Biochemist: Which surface of the target, Lactobacillus dihydrofolate reductase, does the binder cover?

Structural biologist: The active-site cleft and its rim, a mixture of hydrophobic and charged side chains. Every structure and outcome here is a model's prediction, untested by experiment.

Biochemist: The target sequence is: MIKMIWAQDLQRNIGYQGKIAWYLPADLQHFKKETLGHVMVMGSKTFTSLPKVLPKRKHYVLTHHPEKYDQIKDNPQVKIFTDLAELKNAVQEINDDVYVIGGRTIFDQFMDLADELIVTQIDSTFKGDVKASQIDMNKFKVIDREFYQRDEKNKYDYEIIKYQKLV

The starting design, a 67-residue minibinder, is: SEEEKRQLAEFQEYLRENPEAAEAFAAAFMDPDVDLEAFAKKNYPGLSDEVIEVGIRHSYQKFYGNQ

This is the structural model for those sequences.
Amino acid sequence: MIKMIWAQDLQRNIGYQGKIAWYLPADLQHFKKETLGHVMVMGSKTFTSLPKVLPKRKHYVLTHHPEKYDQIKDNPQVKIFTDLAELKNAVQEINDDVYVIGGRTIFDQFMDLADELIVTQIDSTFKGDVKASQIDMNKFKVIDREFYQRDEKNKYDYEIIKYQKLV
Amino acid sequence: SEEEKRQLAEFQEYLRENPEAAEAFAAAFMDPDVDLEAFAKKNYPGLSDEVIEVGIRHSYQKFYGNQ
């Protein structure tokens, strides 16, 4: 299945100047559990924001500047694509779950192929300059919703909402 | 704050000077079976708990902010 995963605030903000204002370690645990052992699909900005190539995951990276990745192109955990159609074909041939992890442009490019959307909805509003697209409820339905209360380490209430593509 | 900036700089310098620690941190950051705070506090005794906490929060916020 092709899945998209992201976290947003009440105004669908997903970032501000290359950072987010919230800190939800439980949501990071959710992301780690979902993606472990799977292919992750991302743009070059998202890839360069990673501290390193993430262990136990394959990275499919779309970029218009493949020369920036010469030092890591031989890493078996990384595959560089310069053509969106080739990336989409490669993703569709995977007989396992695939996670589209961003950014905004990559989410938009894969929305028509996505079977599931996995959205962390944070019950607060933060400063933002990048928003997630509004989900078209003529194309998706909610299939699961779990609520999580704030605690000492997770300062905000949030939900994890799964959307499934309508046939 | 100025104190958080100093603490972040200390965390980043530690990882820069200790490449094996930086690799272990990146692996622990994305391992669902690892409590990252407990891991770092145990394995990086040269850093205060406060420095570690600031470093972890910054890594999280930067990772998610580039989605």

It has no reliably predicted docking position, so I have no initial contacts to go on. The first mutant combines Tyr14Phe in helix 1, Ala27Asn in helix 2, Ala38Glu in helix 3 and Ser59Ala in helix 4. Does it enhance affinity, reduce it, or neither?

Structural biologist: It is predicted to be affinity-neutral, so the start remains the running best. Asn27 packs against and hydrogen-bonds to target Lys52, but the other three make no lasting contact.

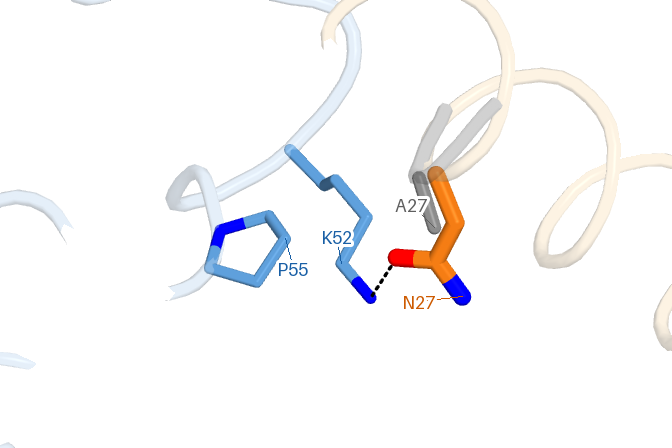
Ala27Asn near target Lys52 and Pro55, with the old side chain gray, the new one orange and target residues blue. Here and below, any dashes link polar atoms that lie close in one sampled model; the text follows the consensus of the predictions, so the two can differ.

Biochemist: Does Gln61Asn in helix 4, with Gln67Met at the tail, tend to improve or spoil binding?

Structural biologist: Neither, in the model. Shortening one amide and making another hydrophobic leaves the binder's placement uncertain.

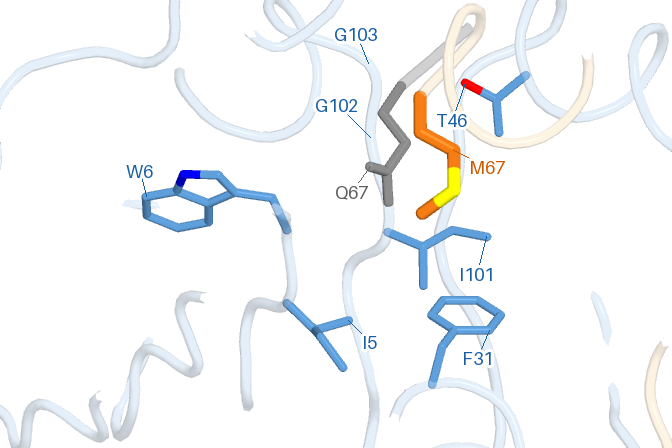
Gln67Met near target Ile5, Trp6, Phe31 and Ile101.

Biochemist: What does Ala38Asp, in helix 3, do to binding?

Structural biologist: Nothing notable is predicted. The added negative charge does not settle the docking.

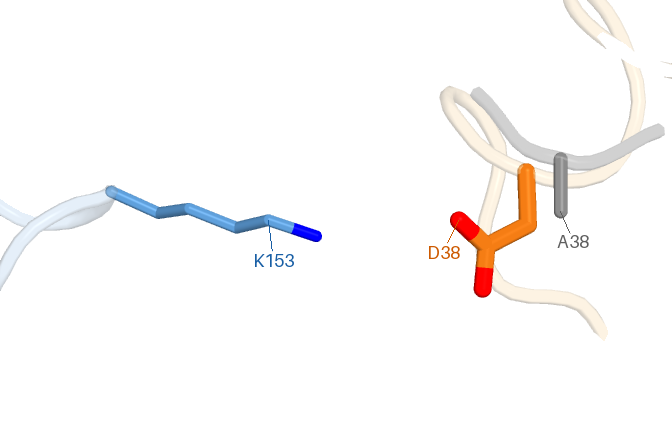
Ala38Asp near target Lys153.

Biochemist: Does Ala26Arg in helix 2, with Phe63Trp in helix 4, improve affinity?

Structural biologist: No, computed affinity is steady. Both larger side chains lie against target Pro51, apparently to little benefit.

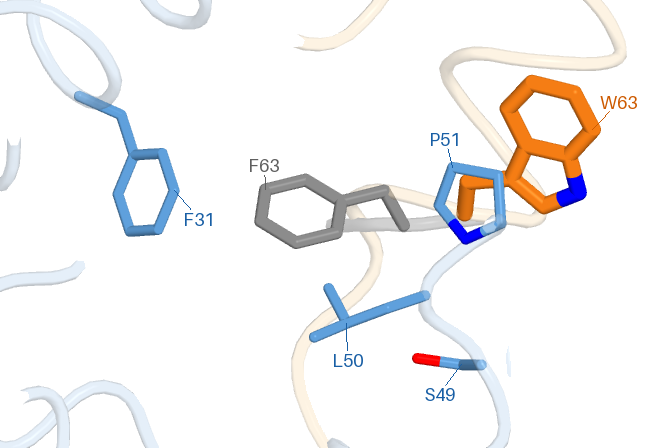
Phe63Trp near target Phe31, Leu50 and Pro51.

Biochemist: Take Pro32Thr, in the loop after helix 2, with Ile56Asn, Gly65Ala and Asn66Asp in helix 4. Which binds more tightly, this mutant or the running best?

Structural biologist: The running best, by prediction. Neither docks convincingly, so contacts cannot explain the drop.

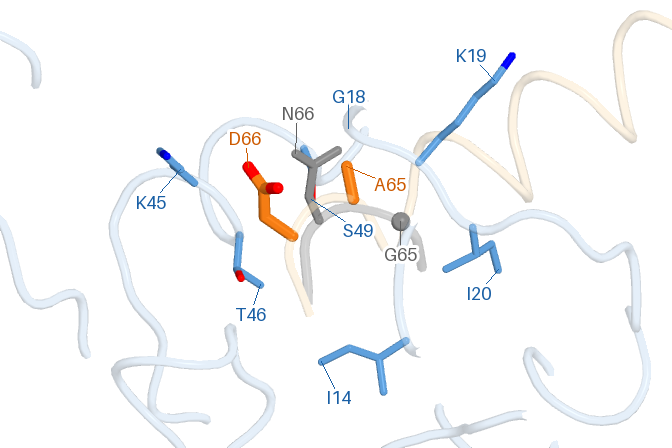
Asn66Asp and Gly65Ala near target Gly18, Lys19, Thr46 and Ser49.

Biochemist: Describe how Ala22Glu, in helix 2, binds compared with the running best.

Structural biologist: About the same, in the model, and its placement is still unresolved.

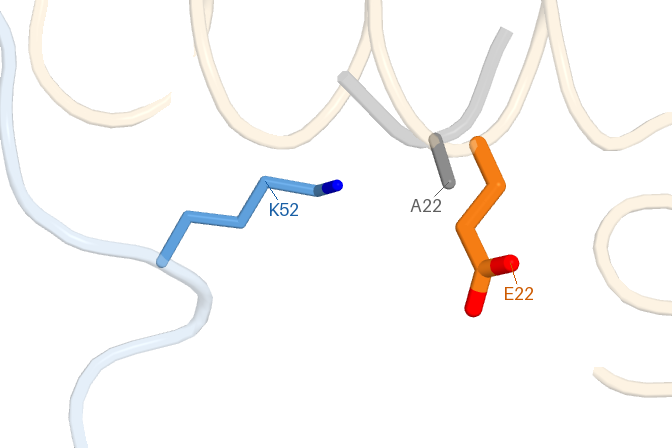
Ala22Glu near target Lys52.

Biochemist: Categorise Gln61Leu, in helix 4.

Structural biologist: It is predicted to be affinity-reducing. Leucine lacks the amide's hydrogen-bonding ability, but without a dependable complex that explanation is a guess.

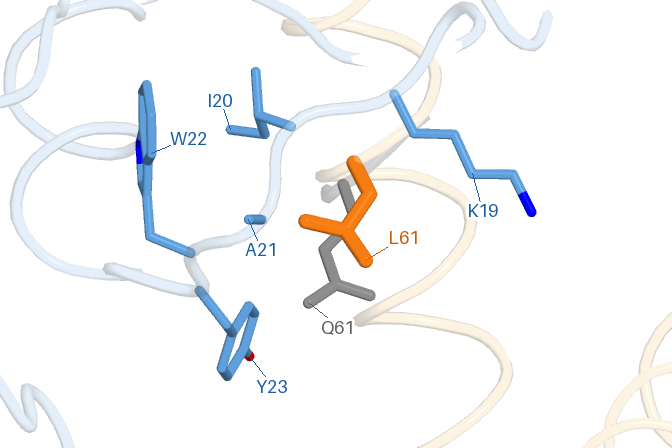
Gln61Leu near target Ile20, Ala21 and Trp22.

Biochemist: Does Met30Gly, at the end of helix 2, tend to improve or spoil binding?

Structural biologist: It improves predicted binding greatly and becomes the running best. The binder now has a defined position, with the Gly30 backbone hydrogen-bonded to target Arg57. Glycine probably allows a close approach, or a backbone turn, that methionine hinders.

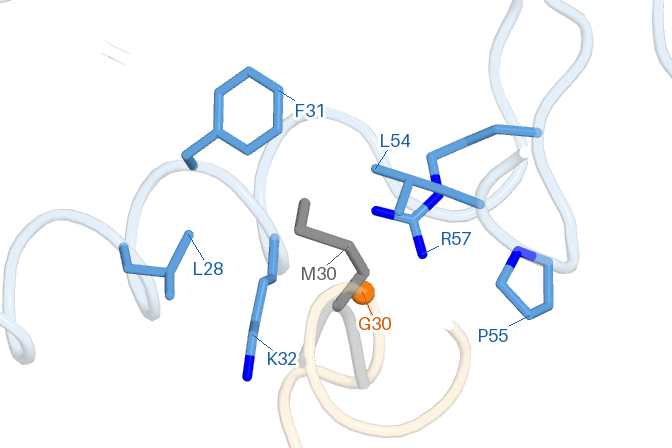
Met30Gly near target Lys32, Leu54, Pro55 and Arg57.

Biochemist: Binder Tyr60, in helix 4, now lies against target Ile20, Trp22, Tyr23, Leu24 and Leu28, and hydrogen-bonds to the Leu24 backbone. What does Tyr60Phe do?

Structural biologist: It strengthens modelled binding and is carried forward. Phe60 keeps that packing without the hydrogen bond, while binder Tyr64 gains packing on target Asp27 and hydrogen bonds to it and to the target's Leu28 backbone. Losing the hydroxyl may let both rings settle better in this largely hydrophobic pocket.

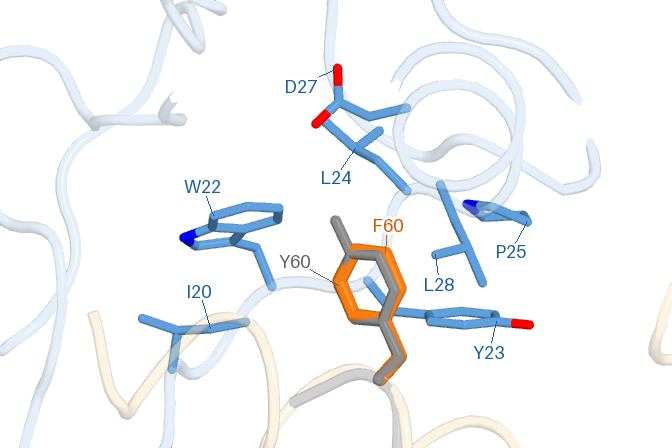
Tyr60Phe near target Ile20, Trp22, Tyr23, Leu24 and Leu28.

Biochemist: Binder Ile56, in helix 4, rests on target Tyr23. Does Ile56Tyr improve affinity?

Structural biologist: No, predicted affinity drops sharply. Tyr56 finds no lasting contact, and two links from the binder's loop vanish: Val34 to target Lys32, and Asp35 to target Lys153. The ring may be too bulky here, shifting the binder.

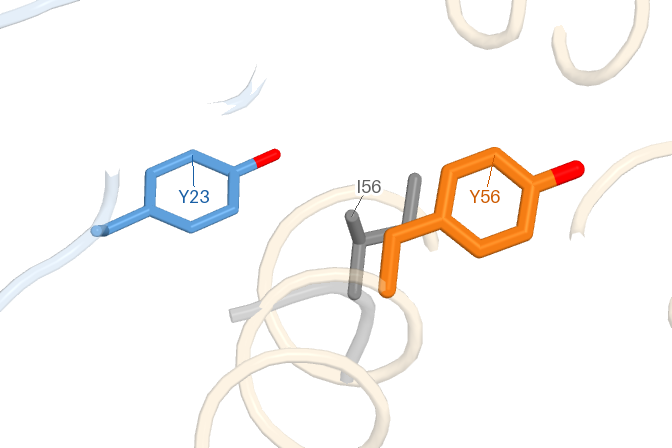
Ile56Tyr near target Tyr23.

Biochemist: Binder Phe29, in helix 2, touches target Leu28 and Pro51, with a backbone hydrogen bond to Lys32. Binder Phe63 contacts target Phe31, Leu50 and Ile101. Which binds more tightly, Phe29Thr with Phe63Trp, or the running best?

Structural biologist: The running best, by a wide computed margin. Thr29 loses target Leu28, and Trp63 trades target Phe31 and Ile101 for Leu28, Pro51 and Leu54. Binder Gln61 also loses its hydrogen bond to the target's Trp22 backbone. Either the lost ring or the enlarged one could be spoiling the hydrophobic fit.

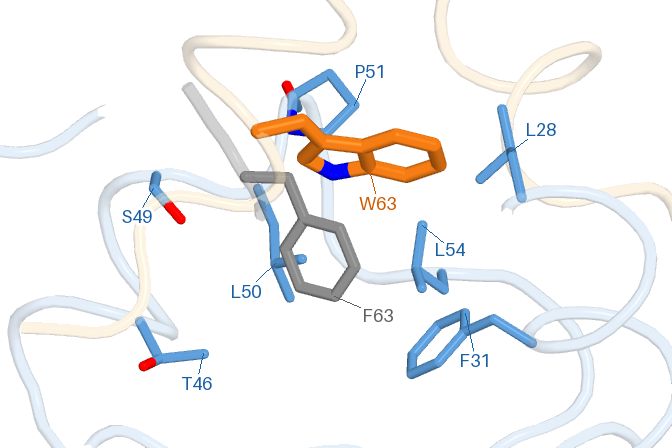
Phe63Trp near target Leu28, Phe31, Leu50, Pro51 and Leu54.

Biochemist: Like Phe29, the binder's loop residue Asp31 hydrogen-bonds through its backbone to target Lys32. Describe how Phe29Tyr with Asp31Glu compares.

Structural biologist: It is predicted to bind much more weakly. Tyr29 adds contact with target Leu54 and Glu31 forms a salt bridge with target Lys56, but binder Val34 loses its backbone bond to target Lys32. A hydroxyl among hydrophobic groups or a disturbed loop might be responsible; the contacts don't decide it.

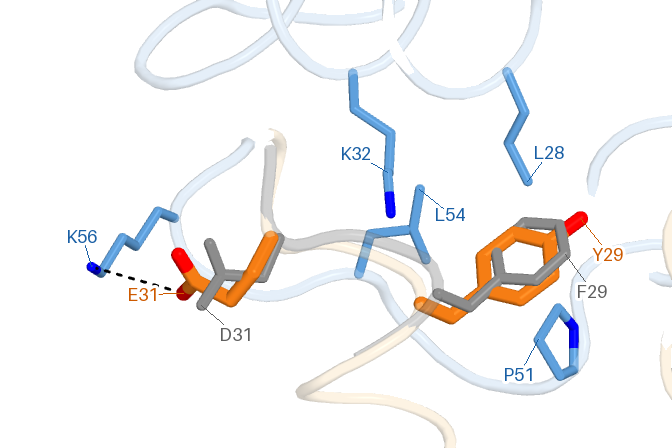
Phe29Tyr and Asp31Glu near target Leu28, Lys32, Leu54 and Lys56.

Biochemist: In helix 2, binder Ala26 sits against target Lys52, and Ala27 grazes target Pro55. Categorise Ala26Gly with Ala27Asp.

Structural biologist: The pair is affinity-enhancing in the model, and this mutant becomes the running best. Gly26 only brushes the target, while Asp27 forms a salt bridge with target Lys52. That charge pairing plausibly helps, though neither mutation appears alone.

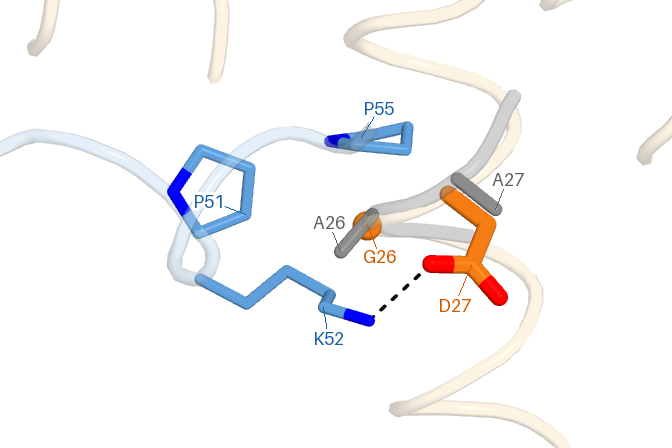
Ala26Gly and Ala27Asp near target Pro51, Lys52 and Pro55.

Biochemist: Binder Tyr64, in helix 4, contacts target Ala7, Ile20, Asp27 and Leu28, hydrogen-bonding to the last two. Binder Gln67 bonds to the backbones of target Ile5 and Ile101, and Gly30 and Phe63 keep their partners. Does combining Gly30Gln, Phe63Arg, Tyr64Asn and Gln67Tyr improve or spoil binding?

Structural biologist: It spoils predicted binding severely, and the defined docking is lost. Replacing two rings in the cleft with polar groups is probably costly, as may be a side chain at position 30, but the effects cannot be separated.

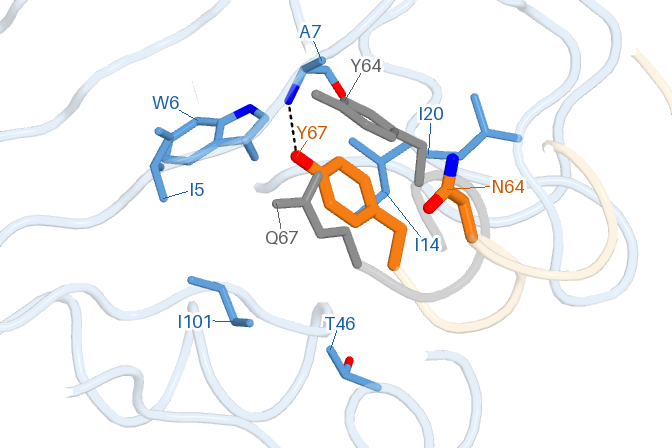
Gln67Tyr and Tyr64Asn near target Ile5, Ala7, Ile20 and Ile101.

Biochemist: Binder Phe25, in helix 2, leans on target Pro51. What does Phe25Tyr do?

Structural biologist: Computed binding holds steady, so Phe25 stays. Tyrosine meets the same proline, and there seems to be room for its hydroxyl.

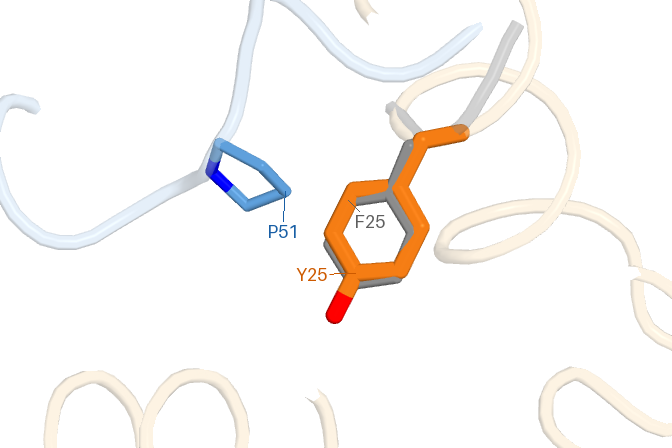
Phe25Tyr near target Pro51.

Biochemist: Binder Gly26 skims the target around Pro51, Ile56 rests on target Tyr23, and Phe60 and Tyr64 share target Ile20 and Leu28. Does combining Gly26Ala, Ile56Val, Phe60Tyr and Tyr64Phe improve affinity?

Structural biologist: No, predicted affinity falls steeply. Ala26 meets target Pro51 and Lys52, Val56 hardly reaches target Tyr23, and Tyr60 regains its bond to target Leu24. Phe64 loses its hydrogen bonds and lies against target Ile20, Leu28 and Phe31. The restored hydroxyl at position 60 is a suspect, since removing it was favorable.

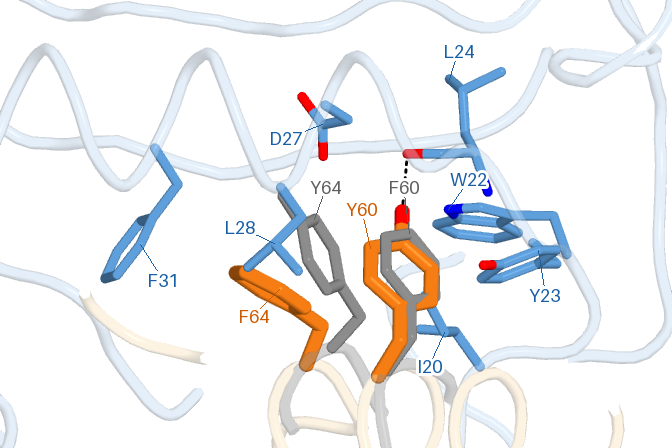
Phe60Tyr and Tyr64Phe near target Ile20, Leu24, Asp27, Leu28 and Phe31.

Biochemist: Now take Phe25Val, Phe60Tyr, Tyr64Phe and Gln67Leu, which alter the contact with target Pro51, both those rings and the tail's hydrogen bonds. Which binds more tightly, this mutant or the running best?

Structural biologist: The running best is predicted to, by far. Val25 loses target Pro51, and Leu67 merely packs on target Ile101, having no amide for hydrogen bonding. Tyr60 and Phe64 sit as in the previous mutant. Any of these changes could contribute.

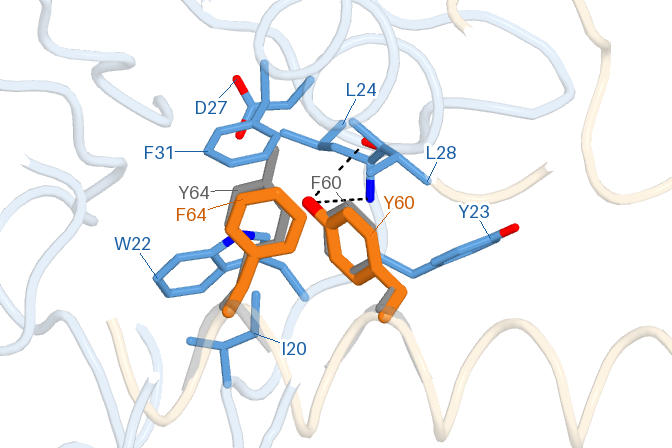
Phe60Tyr and Tyr64Phe near target Ile20, Trp22, Leu24, Leu28 and Phe31.

Biochemist: Binder Glu20, in helix 2, and Ala38 make no lasting target contact; Ile56 touches target Tyr23, and Tyr64 hydrogen-bonds to target Asp27. Describe how Glu20Ala, Ala38Asp, Ile56Val and Tyr64Phe together compare.

Structural biologist: This mutant binds more tightly in the model and becomes the running best. Ala20 stays clear of the target, Val56 keeps target Tyr23, and Phe64 packs on target Ile20, Asp27 and Leu28. Asp38 forms a salt bridge with target Lys153; alone it was neutral, perhaps because the binder had no settled position then. No single mutation earns the credit, but Val56 and Phe64 are tolerated here, which adds to the suspicion of Tyr60 in the previous two mutants.

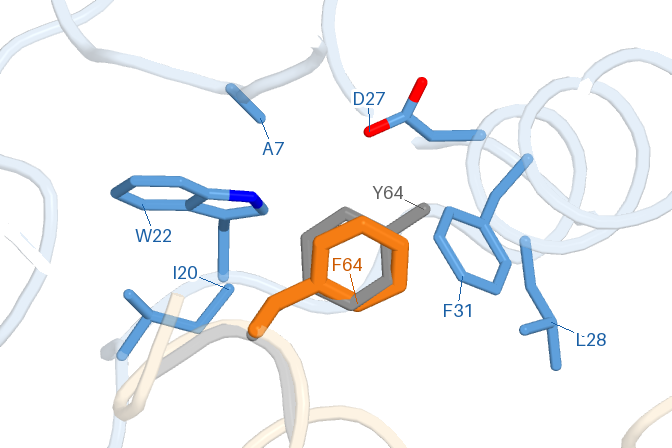
Tyr64Phe near target Ile20, Asp27 and Leu28.

Biochemist: The backbone of binder Gly30 hydrogen-bonds to target Arg57. Categorise Gly30Glu.

Structural biologist: It is predicted to be strongly affinity-reducing. Glu30 keeps that bond, adds a salt bridge to the same arginine and touches target Leu54 and Pro55. Yet binder Lys62 loses target Ser49, and Phe63 loses target Ile101. As with methionine, a side chain here probably disturbs how the binder seats.

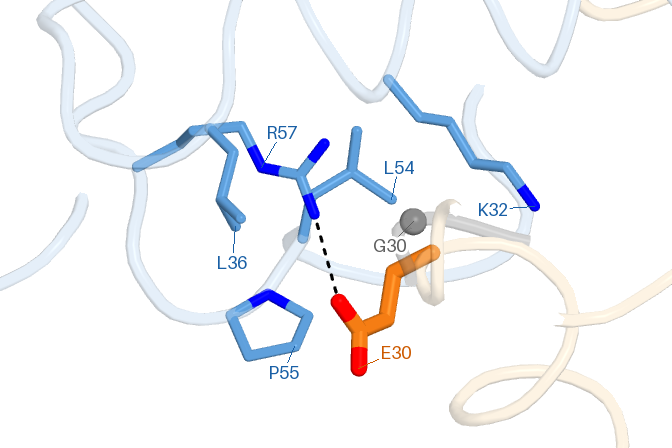
Gly30Glu near target Leu54, Pro55 and Arg57.

Biochemist: Which design is best overall?

Structural biologist: The one carrying Glu20Ala, Ala26Gly, Ala27Asp, Met30Gly, Ala38Asp, Ile56Val, Tyr60Phe and Tyr64Phe. It has a confidently modelled interface and is predicted to bind far better than the start.

Its sequence is: SEEEKRQLAEFQEYLRENPAAAEAFGDAFGDPDVDLEDFAKKNYPGLSDEVIEVGVRHSFQKFFGNQ

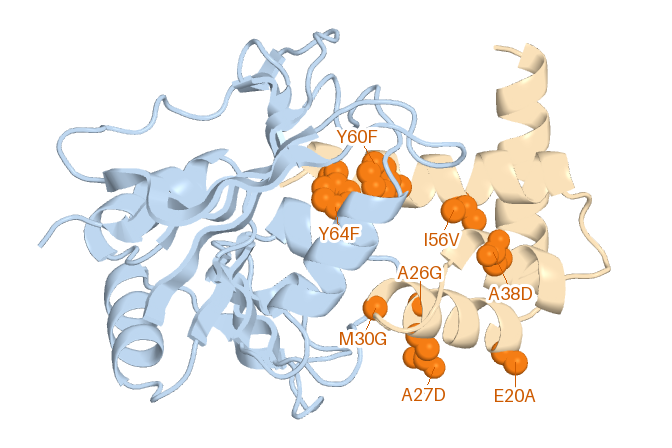
The final complex, with the target pale blue, the binder pale orange and side chains that differ from the start as orange spheres.

Biochemist: So what does this target want from a binder?

Structural biologist: The predictions favor, above all, glycine at binder position 30, its backbone bonded to target Arg57. Phenylalanines at 29, 60, 63 and 64 supply hydrophobic packing, with the clearest evidence at 60, and a modest aliphatic side chain at 56 suits target Tyr23. Binder Gln61 and Gln67 offer amides to the target's backbone, while the binder's backbone around its loop holds target Lys32. At the rim, acidic binder residues 23 and 27 pair with target Lys52, and 35 and 38 with target Lys153.

The models argue against a side chain at binder position 30, even one that gains a salt bridge, and against tyrosine at 56 or 60. Less certainly, because those mutations came in groups, they disfavor giving up the rings at 29, 63 and 64.